The target is the archaeal large ribosomal subunit protein uL6.

Target sequence: MIEARRLIKEIEIPDGIEVSLECDVLTVKNKEKENKRRFFYPTIAIEIKDRKIIIEPKKFSKREKKIINSYQSHINNMILGVKEGFEYKVEICASHFPMSVNVEGNEIVAKNFLGEKVPRRAKIREGVDVKIEGNIIIITGNDKEHVGQTAANCERSTRITNRDRRRFQDGLWIIHKAGKDLI

Starting minibinder: GEPEYSEEDYERILRRVLRRLRERGYENVDLRRRYQRVIDAGKMSYSEVARELLAVERDLDEEEREEAEAQ

In silico complex, binder last:
Amino acid sequence: MIEARRLIKEIEIPDGIEVSLECDVLTVKNKEKENKRRFFYPTIAIEIKDRKIIIEPKKFSKREKKIINSYQSHINNMILGVKEGFEYKVEICASHFPMSVNVEGNEIVAKNFLGEKVPRRAKIREGVDVKIEGNIIIITGNDKEHVGQTAANCERSTRITNRDRRRFQDGLWIIHKAGKDLI
Amino acid sequence: GEPEYSEEDYERILRRVLRRLRERGYENVDLRRRYQRVIDAGKMSYSEVARELLAVERDLDEEEREEAEAQ
């Protein structure tokens, strides 16, 4: 059959990227940056050969295809993360009540949101760097999920109950993701 | 919360999953040795591997349900 419907996925390892596999944990490194993730399913094998990460099912089925595609996506993100990194920008929007936003420990803390006395807080996920420049919160890291979740925590921290969409003003709003689509 | 699983629970679940995989035509996947390796290395507990196996079992349940509905 031409182009057998093989589920085997091969991911090229870019120059300068080191990859290792130990007890089903894939480690992807670039200099001092590192991503790790366990990839295990009984009917799917992963190996590193000839500068490629090979994902091979032991059975051809719809479920294995779904899992292999998911593995491929995760591994590509791990490689992109240590190579280029991921970046979100969150805008600090305040019109009536000057909002003070700072990093306190492992949290982004927004004070005086809508005049509230209790600060709004957004947890910073592990391995994520946060810088505040003017009215912009810059959130970066090599783990796509951690960076994205940290940015989402910011938006969630300033949700308001009345949901007035006509001219919502105050809050923390995601305005930029990485500049390009995440692979 | 999440239930805890003893070594005996893990063994029982592993045997059941292996039987179900064999019945569905999967080749020998050497699952016992692969899991024992991570347990011996201290990287996963019996509870953690049991939960992974139960997740695999839920996948098998879903497949059986989908196959029955396709009839």

All structures and binding effects here are computed estimates, and none has been tested experimentally.

## Candidate 1: Tyr26→His and Val38→Gln

Were the binder to take on Tyr26→His and Val38→Gln, the predicted result would be a large loss of binding. In the starting design, loop residue Tyr26 lies against the target's Thr43 and Lys59 and hydrogen-bonds to that lysine, while Val38, in helix 2, touches target Cys23. The variant cannot be placed reliably, so neither mutation can be singled out.

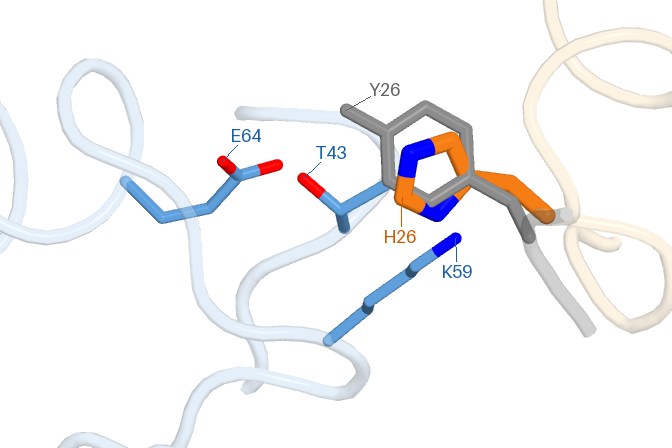
Tyr26→His near target Thr43, Lys59 and Glu64, with the old side chain gray, the new one orange and target residues blue. Here and below, any dashes link polar atoms that lie close in one sampled model; the text goes by what most predictions agree on, which may be fewer bonds.

## Candidate 2: Glu52→Trp

Basically, Glu52→Trp pushes predicted binding far downward. Glu52, in the binder's helix 3, forms a salt bridge with target Arg38. The variant has no dependable bound structure, but trading that charge pair for a bulky neutral ring is a plausible cause.

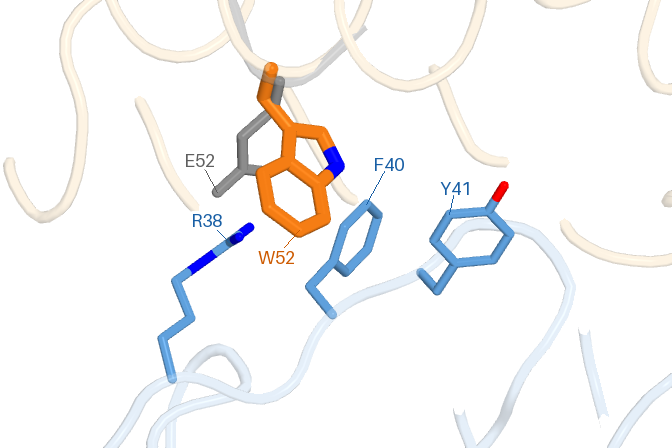
Glu52→Trp, overlaid on the earlier design's pose, with target Arg38, Phe40 and Tyr41.

## Candidate 3: Val38→Leu

The modeled interaction of the Val38→Leu variant loses strength against the current lead, still the starting design. Leucine is hydrophobic like valine but reaches farther, and the spot beside target Cys23 may favor the shorter side chain. That is a guess, since the variant's placement is uncertain.

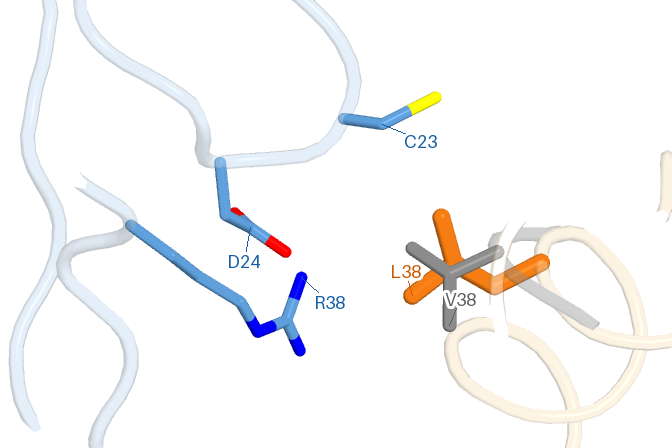
Val38→Leu with target Cys23, Asp24 and Arg38.

## Candidate 4: Tyr26→Asp and Arg37→Val

Tyr26→Asp with Arg37→Val is predicted to be favorable for binding. Asp26 stays against target Thr43 and Lys59 and replaces tyrosine's hydrogen bond with a salt bridge to the lysine. In helix 2, Val37 only grazes target Cys23, where arginine had rested. The new charge pair is an appealing explanation, though the mutations arrive together. Both carry forward in the new lead.

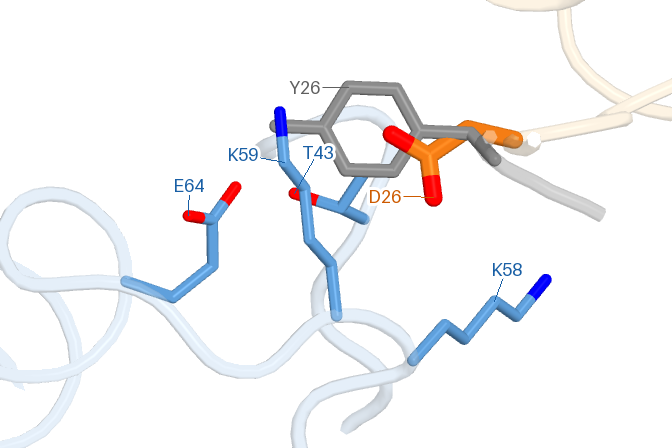
Tyr26→Asp with target Thr43, Lys58, Lys59 and Glu64.

## Candidate 5: Val38→Gln

For Val38→Gln on its own, computed binding shows a loss relative to the current lead. Glutamine keeps the contact with target Cys23 and adds hydrogen bonds to target Asp24 and Arg38, while the binder's Arg24 moves away from the like-charged target Lys59. These changes look helpful and do not explain the loss. As with leucine, a longer side chain may simply fit less well.

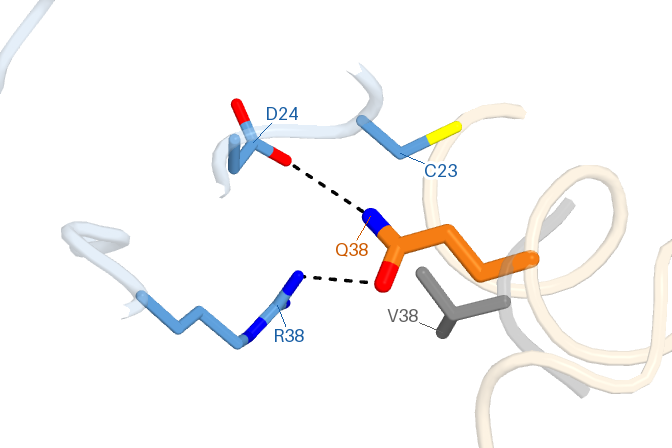
Val38→Gln with target Cys23, Asp24 and Arg38.

## Candidate 6: Asp26→His

Asp26→His comes out as affinity-reducing in the prediction. Histidine still sits against target Thr43 and Lys59, but the salt bridge disappears. Since this is the only mutation, it supports the idea that a negative charge here suits the target's lysine.

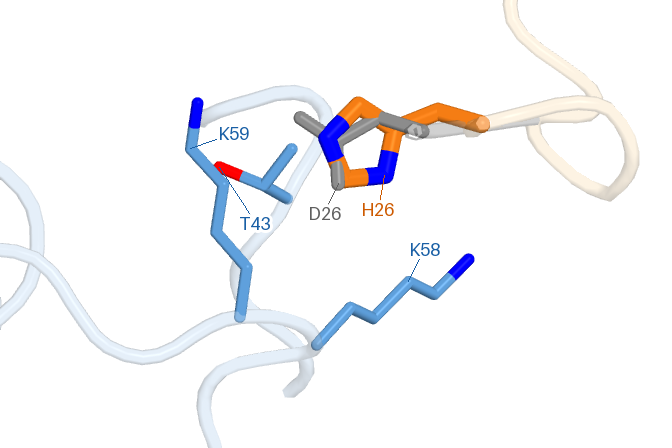
Asp26→His with target Thr43, Lys58 and Lys59.

## Candidate 7: Asp26→His and Val38→Gln

Were the current lead to take on both Asp26→His and Val38→Gln, binding would be expected to weaken. His26 again lacks the salt bridge to target Lys59, and Gln38 now hydrogen-bonds to the backbone of target Cys23. Binder Val37 settles against that cysteine, but Leu21 and Val56 lose touch with target Pro42 and Tyr41, respectively. Each mutation is unfavorable alone, and pairing them brings no rescue.

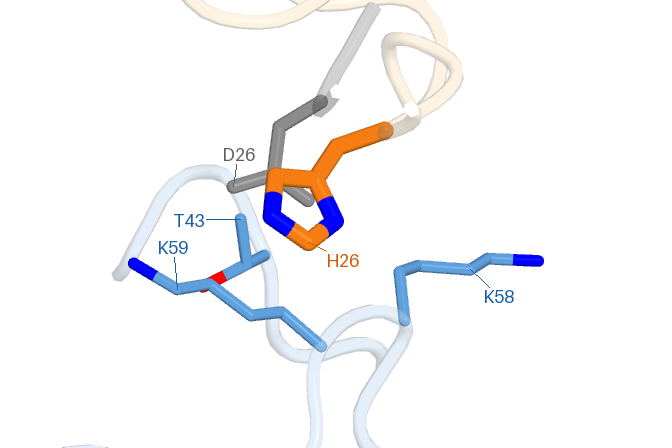
Asp26→His with target Thr43, Lys58 and Lys59.

## Candidate 8: Asp26→Leu and Asp59→Lys

Together, Asp26→Leu and Asp59→Lys push modeled binding downward. Leu26 touches target Thr43 and Lys59 but offers no charge. The binder's Asp59, in helix 3, hydrogen-bonds to target Tyr41 and pairs with Arg63, whereas its lysine replacement just leans on target Tyr41 and Ile67.

Elsewhere, binder Glu66 picks up a salt bridge to target Arg63 and Glu52 meets target Phe40. These gains apparently do not make up for removing the aspartates, though the cost cannot be divided between the mutations.

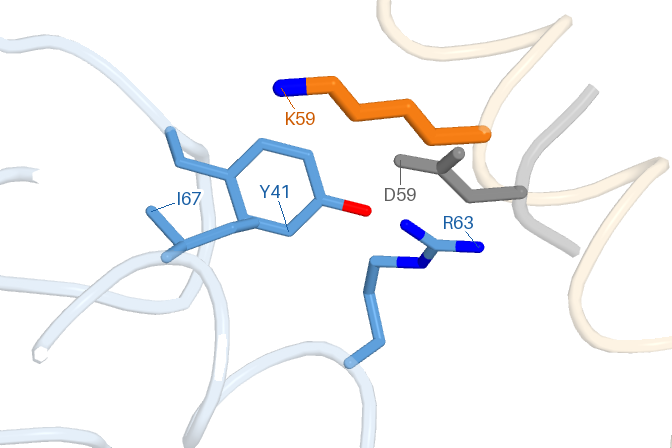
Asp59→Lys with target Tyr41, Arg63 and Ile67.

## Candidate 9: Val56→Trp

The predicted interaction of the Val56→Trp variant roughly keeps the strength of the current lead. Tryptophan, in helix 3, covers target Tyr41 and Pro42 as valine does. Binder loop residue Val29 gains a backbone hydrogen bond to Pro42 and contacts with target Ala45 and Lys58, but Leu21 leaves Pro42 and Asp26 leaves target Thr43. The gains and losses may cancel, and the mutation is not kept.

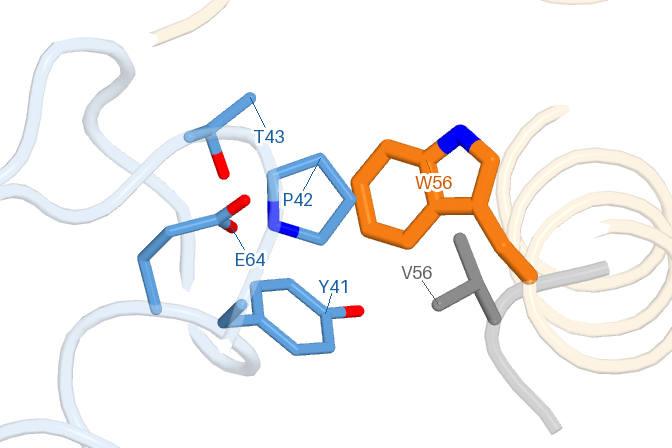
Val56→Trp with target Tyr41, Pro42, Thr43 and Glu64.

## Candidate 10: Val56→Phe

Val56→Phe is computed to be strongly favorable. Phenylalanine spans target Tyr41 and Pro42 and also reaches Thr43. Binder Val29 gains contact with target Thr43 and Lys58, and Arg34 hydrogen-bonds to the Pro42 backbone.

The gain comes even though binder Leu21 leaves Pro42 and Asp26 loses both its Thr43 contact and its salt bridge to target Lys59. A phenyl ring probably fills this patch better than the small valine or the larger tryptophan. This candidate becomes the current lead.

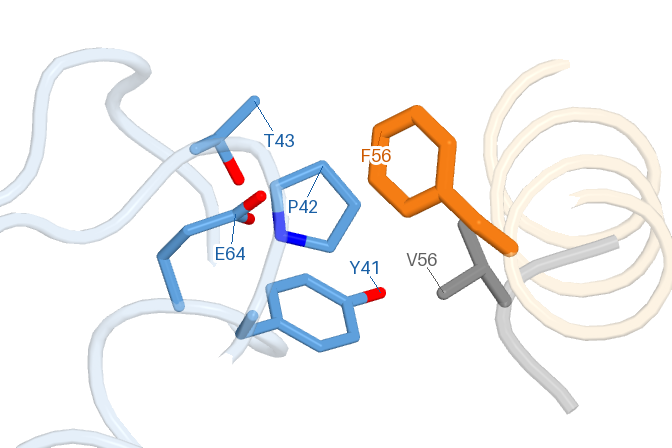
Val56→Phe with target Tyr41, Pro42, Thr43 and Glu64.

## Candidate 11: Glu27→Asn

With Glu27→Asn, predicted binding is about at parity with the current lead. Loop residue Glu27 has no lasting contact with the target, and asparagine only brushes target Thr43, Lys58 and Lys59. Binder Arg34 loses its hydrogen bond to the target's Pro42 backbone at no evident cost. Position 27 seems peripheral, and glutamate stays.

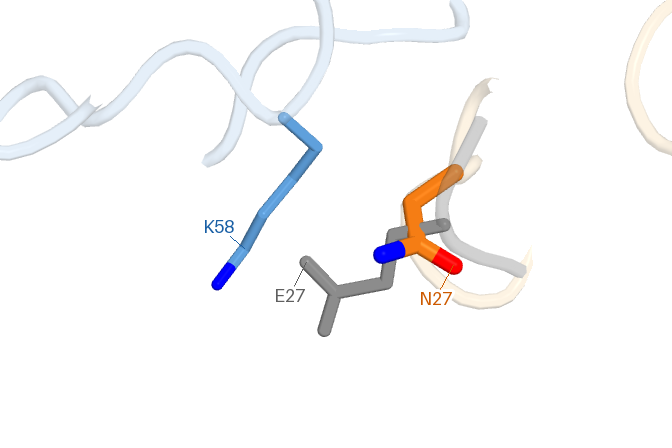
Glu27→Asn with target Lys58.

## Candidate 12: Asp59→Tyr

The prediction classes Asp59→Tyr as roughly affinity-neutral. Tyrosine gives up the hydrogen bond to target Tyr41 and the salt bridge to Arg63, but still lies along that arginine and hydrogen-bonds to it.

Binder Glu62 also loses its pairing with Arg63, and Arg34 releases the backbone of target Pro42 and Ile44. In exchange, binder Asp26 regains target Lys59, Leu21 meets Thr43, and Val29 bonds to the Pro42 backbone. A charge at binder position 59 thus appears replaceable, but the lead is unchanged.

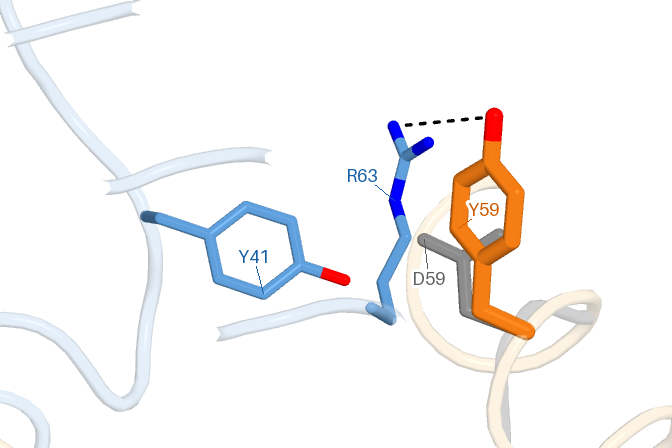
Asp59→Tyr with target Tyr41 and Arg63.

## Candidate 13: Glu27→Asp and Phe56→Val

Were the binder to adopt Glu27→Asp and Phe56→Val, modeled binding would fall sharply. Asp27, like glutamate, makes no lasting contact. Val56 no longer reaches target Thr43, binder Val29 leaves target Lys58, and Arg34 loses its bonds to the Pro42 and Ile44 backbone. The earlier contacts of binder Leu21 and Asp26 return, salt bridge included, without compensating. Because candidate 10 isolates the opposite swap at position 56, losing phenylalanine is the likely cause.

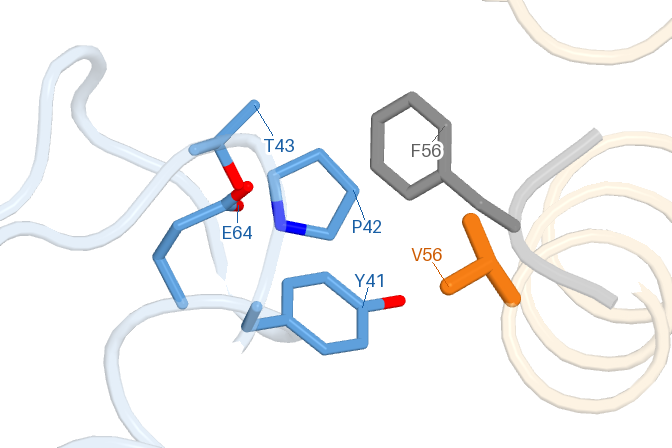
Phe56→Val with target Tyr41, Pro42, Thr43 and Glu64.

## Candidate 14: Arg34→Tyr

Basically, Arg34→Tyr leaves predicted binding about where it is. Arg34, in helix 2, pairs with target Asp24, rests on Phe40 and bonds to the Pro42 and Ile44 backbone. Tyrosine instead lies against target Cys23, Asp24 and Phe40, hydrogen-bonding to Asp24 and Arg38.

The binder's loop rearranges too, with Val29 trading target Thr43 and Lys58 for Phe40 and the Pro42 backbone. Either residue can apparently serve at position 34, perhaps because both combine a broad surface with a hydrogen-bond donor. Arginine stays.

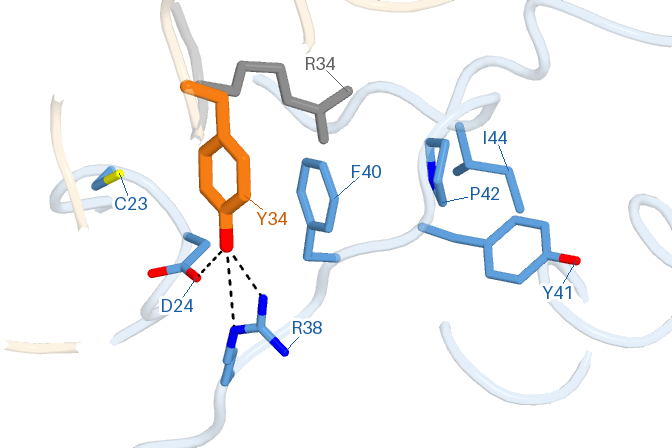
Arg34→Tyr with target Cys23, Asp24, Arg38, Phe40, Tyr41, Pro42 and Ile44.

## Candidate 15: Phe56→Asp

The computed interaction of the Phe56→Asp variant loses a great deal of strength against the current lead. No trustworthy bound arrangement emerges. A short, charged side chain probably cannot replace the ring's cover over target Tyr41, Pro42 and Thr43, and burying a carboxylate there would be costly.

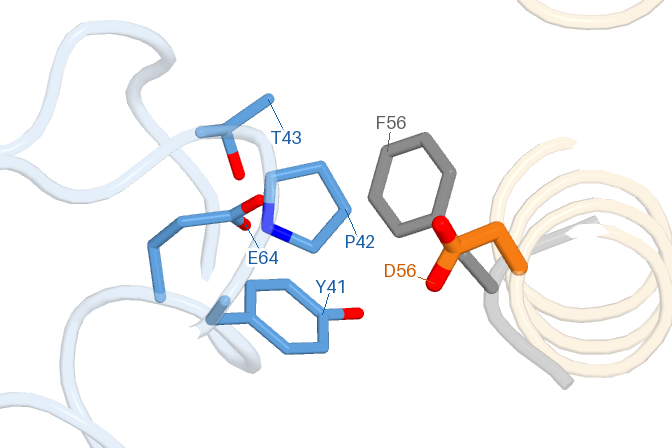
Phe56→Asp, overlaid on the earlier design's pose, with target Tyr41, Pro42, Thr43 and Glu64.

## Candidate 16: Leu31→Gly

Leu31→Gly is predicted to be strongly unfavorable. Leu31, in helix 2, nestles against target Phe40 and Pro42. Glycine removes that hydrophobic side chain and tends to destabilize helices. Either effect could matter, and the variant's position on the target is too uncertain to distinguish them.

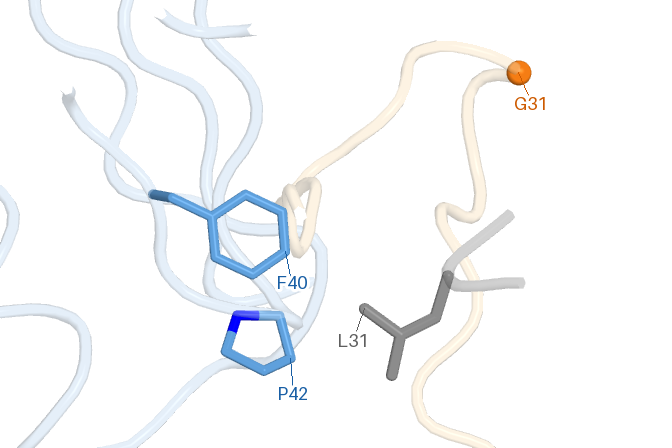
Leu31→Gly, overlaid on the earlier design's pose, with target Phe40 and Pro42.

## Candidate 17: Glu52→Asp and Asp59→Pro

For Glu52→Asp with Asp59→Pro, expected binding shows a large loss relative to the current lead. The complex is not reliably modeled. The shorter aspartate might fail to reach target Arg38, while proline removes the side chain that bonds to target Tyr41 and Arg63 and may distort helix 3. Neither mutation is tested alone, so the cause stays open.

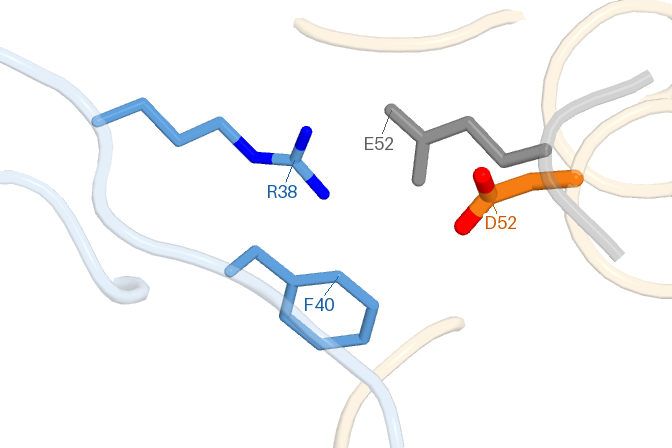
Glu52→Asp, overlaid on the earlier design's pose, with target Arg38 and Phe40.

## Candidate 18: Leu18→Glu

Leu18→Glu is modeled as affinity-enhancing. Neither side chain at this helix 1 position holds a contact with the target, so the effect is presumably indirect. Binder Asp26 recovers its salt bridge to target Lys59, Leu21 meets Thr43, and Val29 gains a backbone hydrogen bond to Pro42, while Arg34 lets go of the Pro42 and Ile44 backbone. Similar shifts accompany the neutral candidate 12, so they do not fully explain the gain. The mutation is kept.

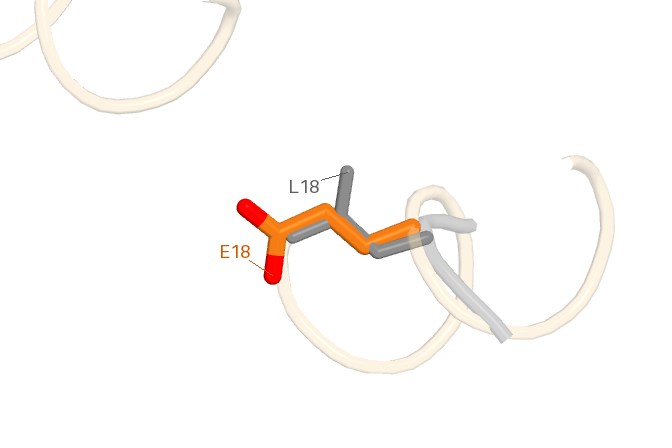
Leu18→Glu, with no target residue close enough to be drawn.

## What the target wants

Candidate 18 is the best design overall, carrying Leu18→Glu, Tyr26→Asp, Arg37→Val and Val56→Phe. Its interface is confidently modeled, and its predicted binding is far better than that of the starting design.

Final sequence: GEPEYSEEDYERILRRVERRLRERGDENVDLRRRYQVVIDAGKMSYSEVARELLAFERDLDEEEREEAEAQ

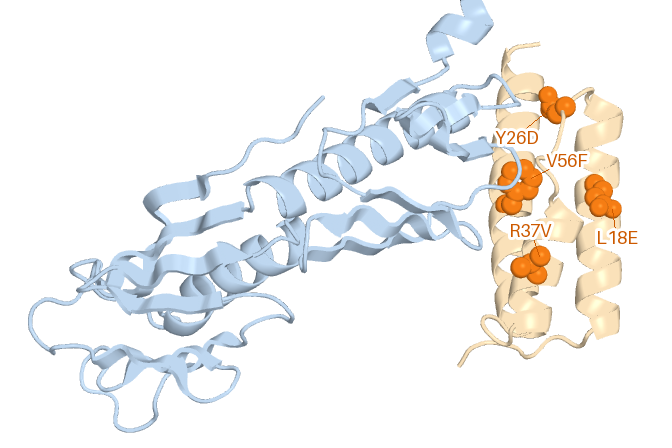
The final complex, with the target pale blue, the binder pale orange and the side chains that differ from the start as orange spheres.

The predictions favor hydrophobic cover over the target's loop from Phe40 to Thr43. Binder Leu31 and Tyr35 meet Phe40, and Val29 hydrogen-bonds backbone to backbone with Pro42. Phenylalanine is the best residue tried at binder position 56, where tryptophan does no better than valine.

Around that center, the models favor acidic binder residues facing the target's basic ones: Asp26 at Lys59, Glu52 at Arg38, and Asp59 and Glu62 at Arg63. There is some latitude, as tyrosine serves about equally well at binder position 59 and in place of Arg34 opposite target Asp24. Away from the interface, glutamate is preferred to leucine at binder position 18.

In the binder, the predictions argue against aspartate at 56, glycine at 31, tryptophan at 52, histidine in place of Asp26, and leucine or glutamine in place of Val38, even when the glutamine adds hydrogen bonds.